The target is a DUF3088 domain-containing protein.

Target sequence: MNRDHLYIIKSGFQHEGHGPYYCPGCAEMVGLLEFYPELKEHVEIHWVDFARPRPELVELLGAENQSCPVLVLAAAPANLPSGLIIHSAHGRSFIEGTREIGLYLAHVRGTGRPFPP

Starting minibinder sequence: GDEIVGEYDASGIEWARELIEEAREELERRGIRSSIKASVLVGKSGAEYIRFLLQLEDEEGRSAPMSIRAPLDDEEKARRNMEDVVELAEELLR

Backbone model:
């Protein structure tokens, strides 16, 4: 794996007979890649269905780690900012959550940062 | 989407306490100071997971907060994931 893998939920899904929906955090990641298209040199997008199980994530990280968006890292990161949690499963490192992924990418790739909450 | 809808302290779970103690001893042998806390997370589906949150610091003061999870009923997976994160911490913190 030579790029980080970003897992994003496909838009237009149904849930409990209602829809179509999209995942707002995933949409934000798509927007980030539109703002900073150079990120695609370092980040590969992987689209998954909303419904669980999400087989790609189950295989890669285990059933307990299926949240999206998630960024699976190509290599162990160095010198990360204090407070940015690195998750680990199946010998892989990953960043969970929209804001957390944005902060990570800003740090390692020099993009703009997520605006404070 | 799937979400955590509940969280409880895991301090009463004997195997989790033993795993924390073992992990902290191994990290200490590698020059890494640690504080490790365990919680039980309850998913929207009703599934339960154990989460370990590791606050790690090397002798030069670098810090690396890390987290692992496993199904609550799968102690062996928790142990394997903890072993993996200890190796990662050494690589990251040197």

All structures and changes in binding described here were predicted by computation, not measured.

## Step 1: I68V

Predicted affinity after I68V stood below that of the starting design, which remained the current lead. I68, on the binder's fourth strand, rested against target S88, and with valine there the complex could not be modelled with confidence. Valine suits a strand but is one carbon shorter, so the extra reach of isoleucine probably mattered for packing.

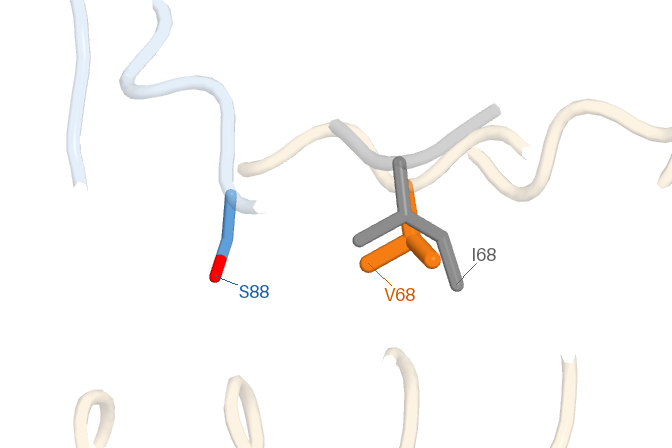
I68V beside target S88, with the old side chain in gray, the new one in orange and the target in blue. Dashes in these pictures mark polar contacts in a single prediction; only those that persist from model to model count as bonds in the text.

## Step 2: D2R

The D2R variant was predicted to bind about as strongly as the current lead and was not kept. D2, in a binder loop, only grazed target R52, and arginine found no lasting partner. Elsewhere, binder R69 gained a hydrogen bond to target N65, without a net benefit.

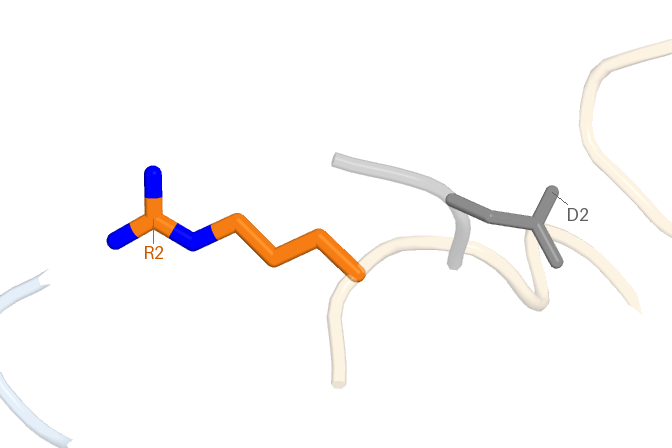
D2R, with the old binder laid onto the new pose and no target residue near enough to draw.

## Step 3: K77R

Relative to the current lead, K77R greatly weakened the modelled association. K77, on the binder's second helix, had formed a salt bridge with target E64, and the variant had no reliable placement on the target. Arginine keeps the positive charge, so charge alone was not enough. Its broad, flat guanidinium group may have fitted poorly where lysine's compact amine sat.

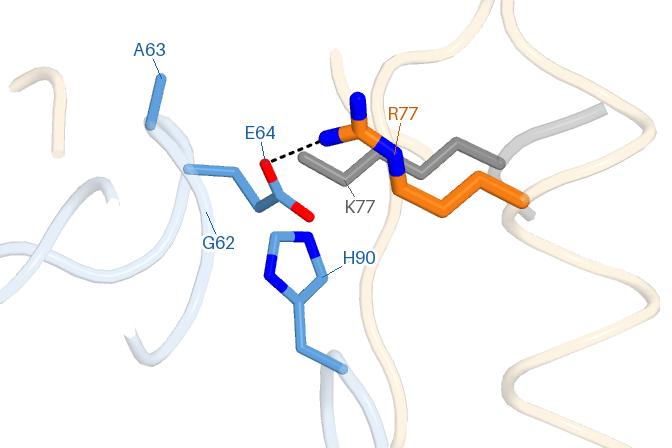
K77R with target G62, A63, E64 and H90.

## Step 4: R69A

When R69A was applied, predicted binding went down sharply. R69 had reached from the binder's fourth strand to make a salt bridge with target E96. Alanine has neither the length nor the charge for that pairing, which is a likely reason that no convincing complex emerged.

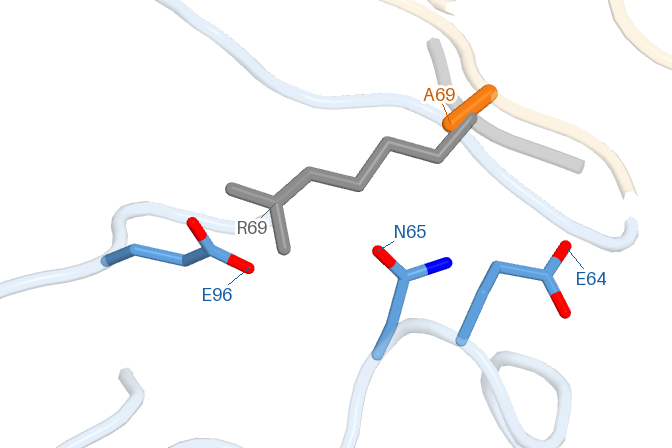
R69A with target E64, N65 and E96.

## Step 5: E91V

Following E91V, the target was expected to be bound far worse than by the current lead. E91, on the binder's second helix, had only brushed target A76, yet the variant could not be docked with confidence. So light a contact does not explain the loss. One possibility is that valine, a beta-branched residue less comfortable in a helix, unsettled this part of the binder.

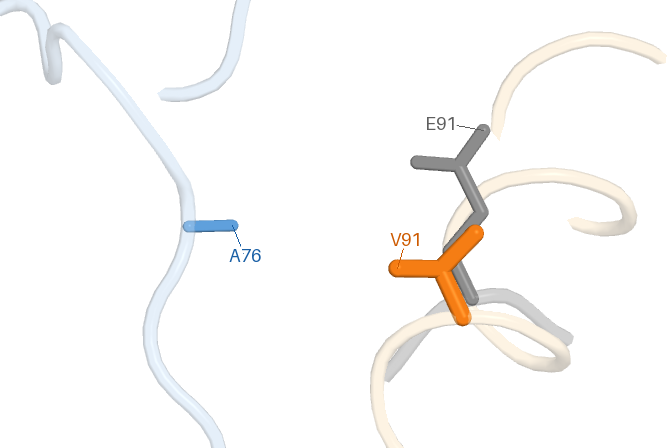
E91V beside target A76.

## Step 6: D2S

Computed affinity after D2S stood above that of the current lead, and the change was carried forward. Serine gave up the faint contact between this binder loop and target R52 and made no steady one in its place, while binder R69 gained a hydrogen bond to the backbone of target E64. Arginine had also removed the negative charge, without benefit, so the small polar side chain may simply have suited the loop better. Any effect on the interface appeared to be indirect.

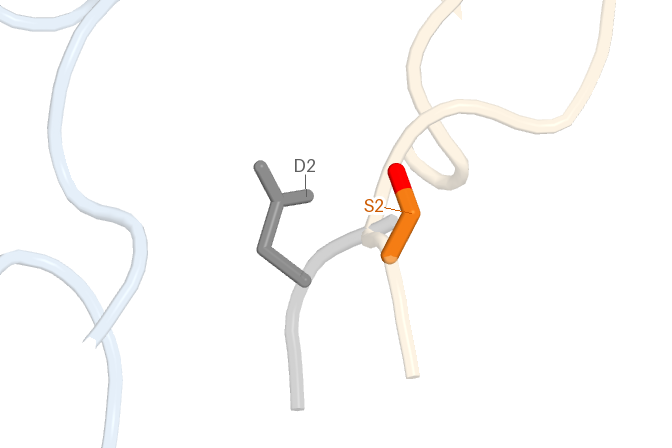
D2S, with the old binder laid onto the new pose and no target residue within drawing range.

## Step 7: S67T

The S67T variant was predicted to bind far less strongly than the current lead. S67, on the binder's fourth strand, had made backbone hydrogen bonds with target I86 and S88 and lain against H87 between them, as in the pairing of two beta strands. With threonine, the binding mode became uncertain. Since threonine keeps the hydroxyl and generally favors strands, its added methyl group probably crowded this close approach.

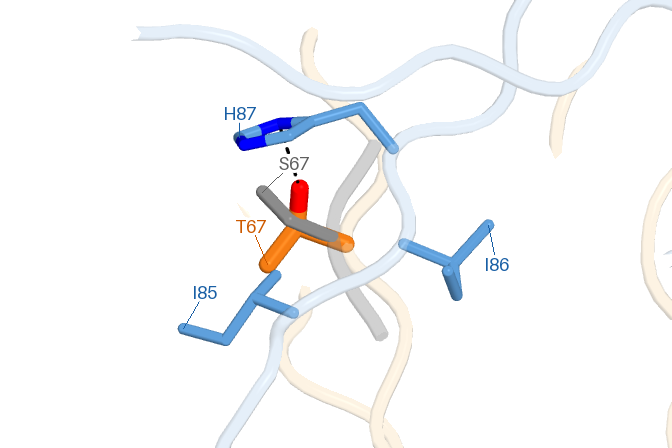
S67T with target I85, I86 and H87.

## Step 8: A70K and K77L

Together, A70K and K77L greatly weakened the predicted association, leaving no trustworthy model of the complex. In the current lead, binder K77 made its salt bridge with target E64 and also lay against target H90 and hydrogen bonded to it. Leucine could supply neither polar interaction. Binder A70, on the fourth strand, had scarcely reached target E64, and a lysine there evidently did not make up the difference. Losing K77 was a plausible cause, given step 3, but neither change was tried alone.

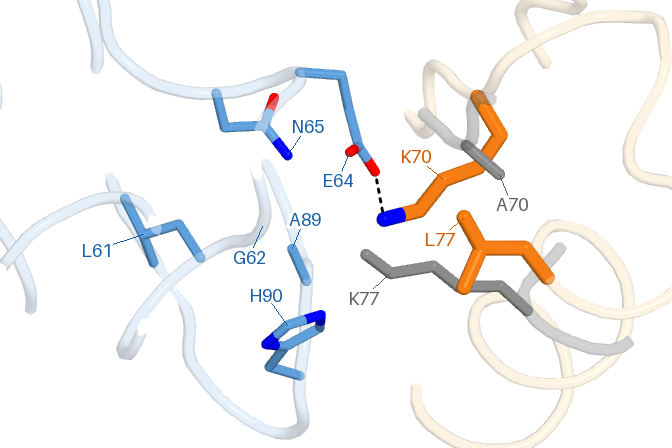
A70K and K77L with target L61, G62, E64, N65, A89 and H90.

## Step 9: P65E

With P65E applied, predicted binding went up, and the variant became the current lead. P65, on the binder's fourth strand, had touched target G83 and I85 and made a backbone hydrogen bond with target I86. Glutamate kept the I85 and I86 interactions, lost the contact with G83 and formed no salt bridge. The gain therefore probably came from removing proline, whose ring restricts the backbone and fits poorly in a regular strand.

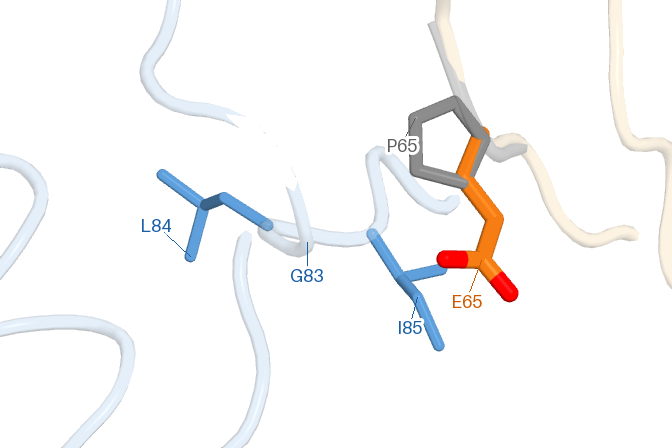
P65E with target G83, L84 and I85.

## Step 10: G43P and V85A

Following G43P and V85A, the target was predicted to be bound better than by the current lead, and both changes were kept. Position 43, on the binder's second strand, had no persistent target contact before or after. On the second helix, V85 had pressed against target S88, which alanine only just reached.

New contacts appeared elsewhere: binder R69 hydrogen bonded to target N65, binder N81 settled against target A89, and binder L92 met target I86. The smaller side chain at 85 may have let the helix sit closer, or proline may have stiffened the binder around 43. Because the changes came together, neither could be given the credit.

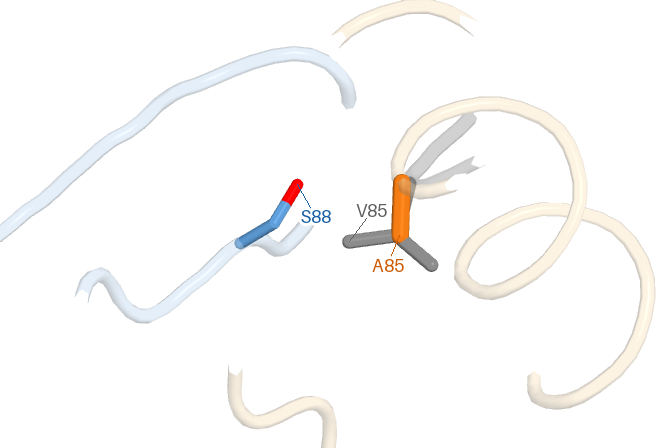
V85A beside target S88.

## Step 11: L92I

Predicted affinity after L92I stood about level with that of the current lead, so leucine stayed. Both side chains, near the end of the binder's second helix, lay against target P77 and I86. This nonpolar patch seemed indifferent to the branching of two equally sized hydrophobic residues.

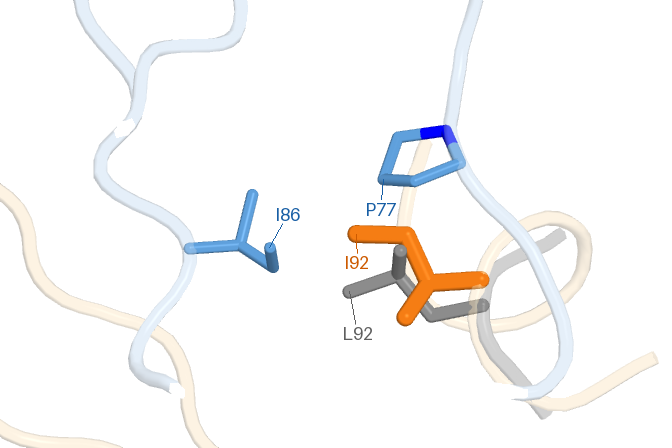
L92I with target P77 and I86.

## Step 12: D58N

The D58N variant was computed to bind about as strongly as the current lead and was set aside. Neither residue at this position on the binder's third strand held a contact with the target, consistent with the charge there mattering little.

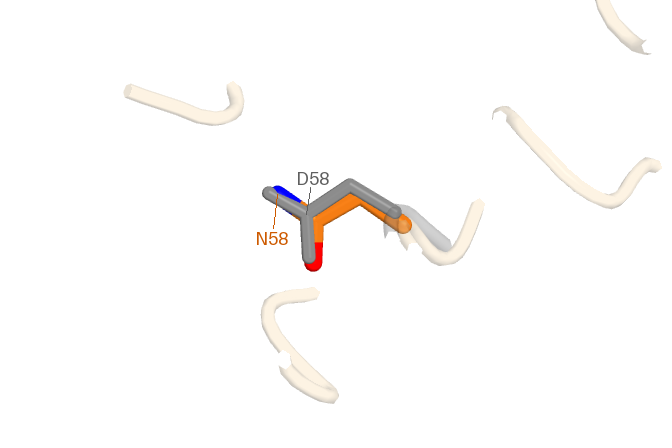
D58N, with no target residue close enough to draw.

## Step 13: K44R

Relative to the current lead, K44R did not appreciably alter the predicted association, and it was not adopted. Neither lysine nor arginine engaged the target from this binder loop. The same exchange had been very costly at binder K77, a reminder that how conservative a change is depends on its surroundings.

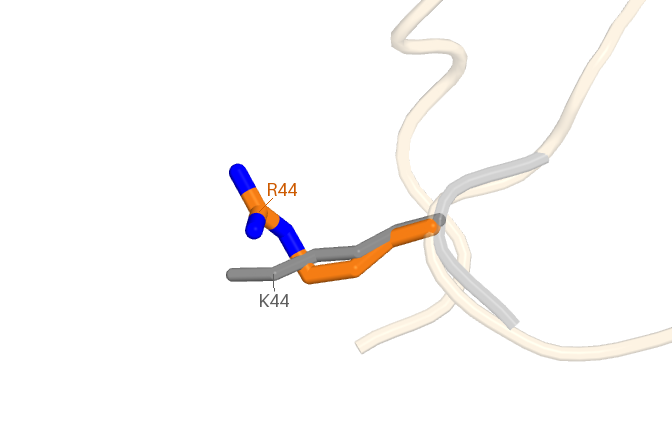
K44R, with no target residue within drawing range.

## Step 14: L92G

When L92G was applied, predicted binding went down. Glycine removed the side chain that had covered target P77 and I86. Its backbone instead hydrogen bonded with that of target N79 and L80, and binder A64 came against L80 too. These new contacts apparently did not repay the lost hydrophobic packing, and glycine may also have loosened the end of the helix.

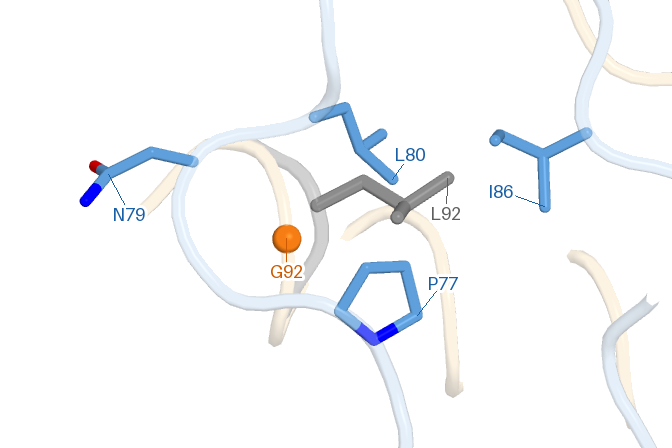
L92G with target P77, N79, L80 and I86.

## Step 15: R69V

Following R69V, the target was expected to be bound far worse than by the current lead. By this stage binder R69 lay along target E64, hydrogen bonded to target N65 and kept its salt bridge with target E96. The valine variant gave no dependable bound structure. Although well suited to a strand, a short nonpolar side chain presumably could not replace those polar interactions.

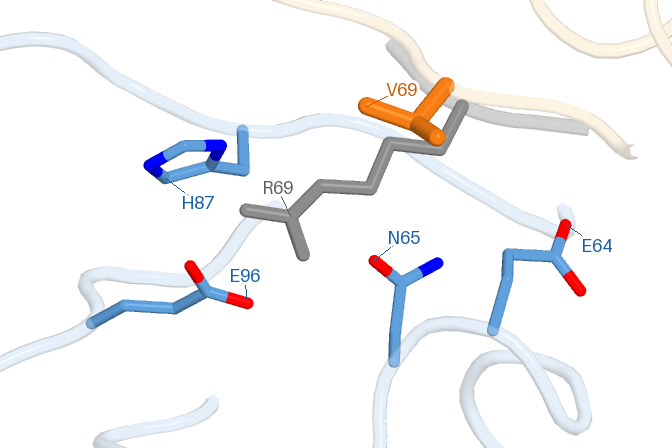
R69V with target E64, N65, H87 and E96.

## Step 16: K44R and D58N

Modelled affinity after K44R and D58N together stood roughly level with that of the current lead, and the pair was not kept. Neither the binder's loop position nor its strand position made a stable target contact. Two changes that had been neutral apart showed no sign of cooperating.

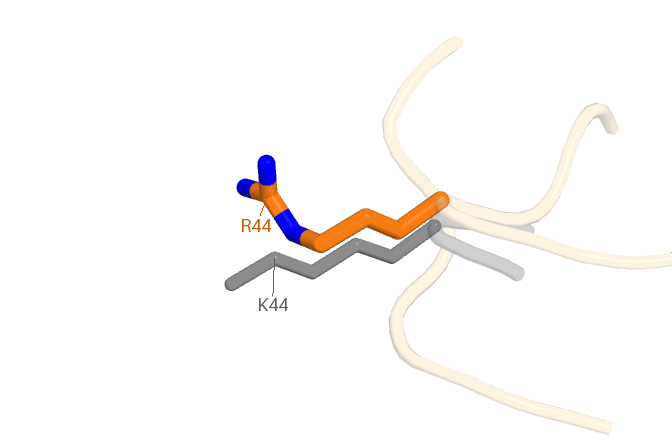
K44R in the double variant, with no target residue near enough to draw.

## Step 17: R69W

The R69W variant was predicted to bind much less strongly than the current lead. Its placement was uncertain, so no replacements could be identified for arginine's contacts with target E64, N65 and E96. Tryptophan offers bulk and a hydrogen bond donor, but it is rigid and uncharged. Taken with alanine and valine, it suggested that this acidic patch needed a long, flexible, positive side chain.

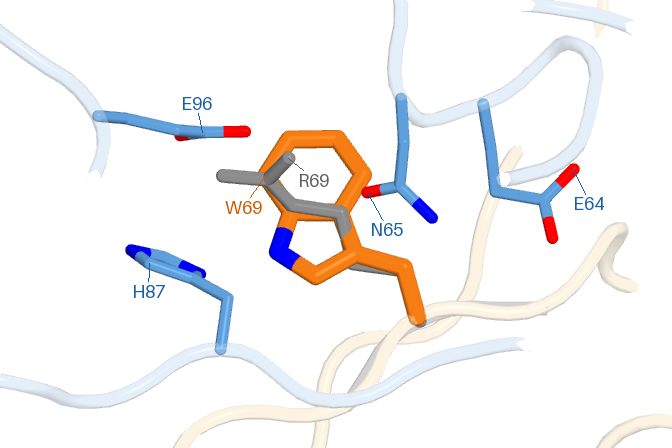
R69W, with the variant laid onto the earlier design's pose, beside target E64, N65, H87 and E96.

## Step 18: E65L

Relative to the current lead, E65L left the predicted association essentially unaltered, and glutamate was retained. On the binder's fourth strand, leucine kept the packing with target I85 and the backbone hydrogen bond with target I86, and regained contact with target G83. That an acidic and a nonpolar residue did about equally well supported the inference that step 9 had benefited from the removal of proline.

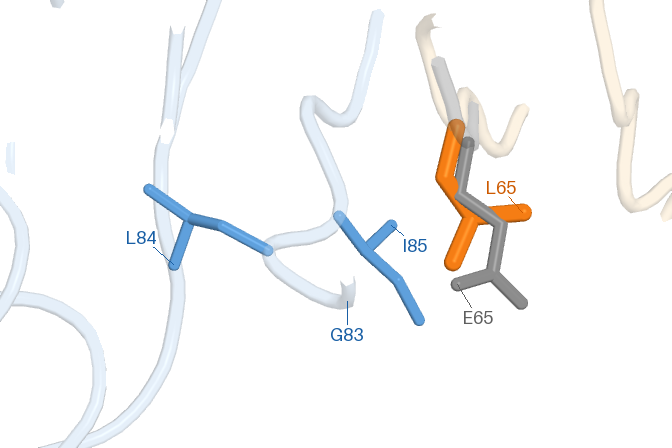
E65L with target G83, L84 and I85.

## The final design

The best design was the one reached in step 10, carrying D2S, G43P, P65E and V85A. It was predicted to bind far better than the starting design, and its interface was modelled with confidence. In that model binder S2 rested against target R52, a contact that had not been steady when serine was first introduced.

Final sequence: GSEIVGEYDASGIEWARELIEEAREELERRGIRSSIKASVLVPKSGAEYIRFLLQLEDEEGRSAEMSIRAPLDDEEKARRNMEDAVELAEELLR

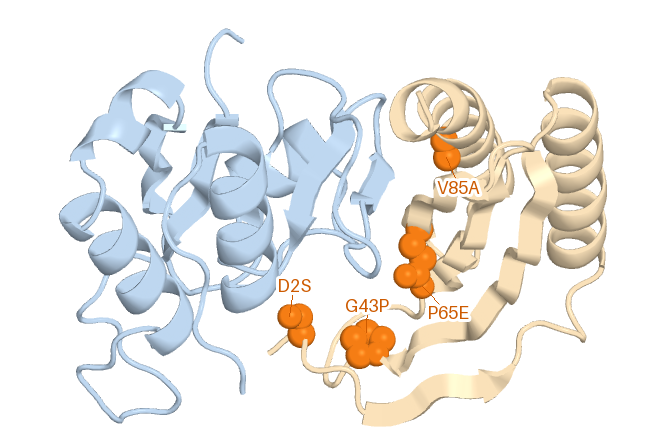
The whole final complex, with the target in pale blue, the binder in pale orange and the side chains that differ from the start as orange spheres.

## What this target wants

The predictions favored a binder whose fourth strand paired, backbone to backbone, with target I86 and S88. Along that strand they preferred a small serine to threonine at 67, isoleucine to the shorter valine at 68, and either glutamate or leucine to proline at 65. Positive side chains appeared to anchor the complex, with binder R69 facing target E64, N65 and E96, and binder K77 facing target E64 and H90. Every variant that replaced either was predicted to bind far worse, even with arginine at 77.

On the binder's second helix, the predictions favored leucine or isoleucine at 92 to cover target P77 and I86, and glutamate over valine at 91. Binder N81, D84 and L88 on that helix, along with Y49 and P71 on the strands, also met the target but were never varied. Alanine at 85 and proline at 43 were supported only as a pair, serine was preferred at 2, and the changes tried at 44 and 58 made little difference. The things to avoid, according to the models, were extra bulk at 67, proline at 65, loss of the hydrophobic side chain at 92 and replacement of either charged anchor.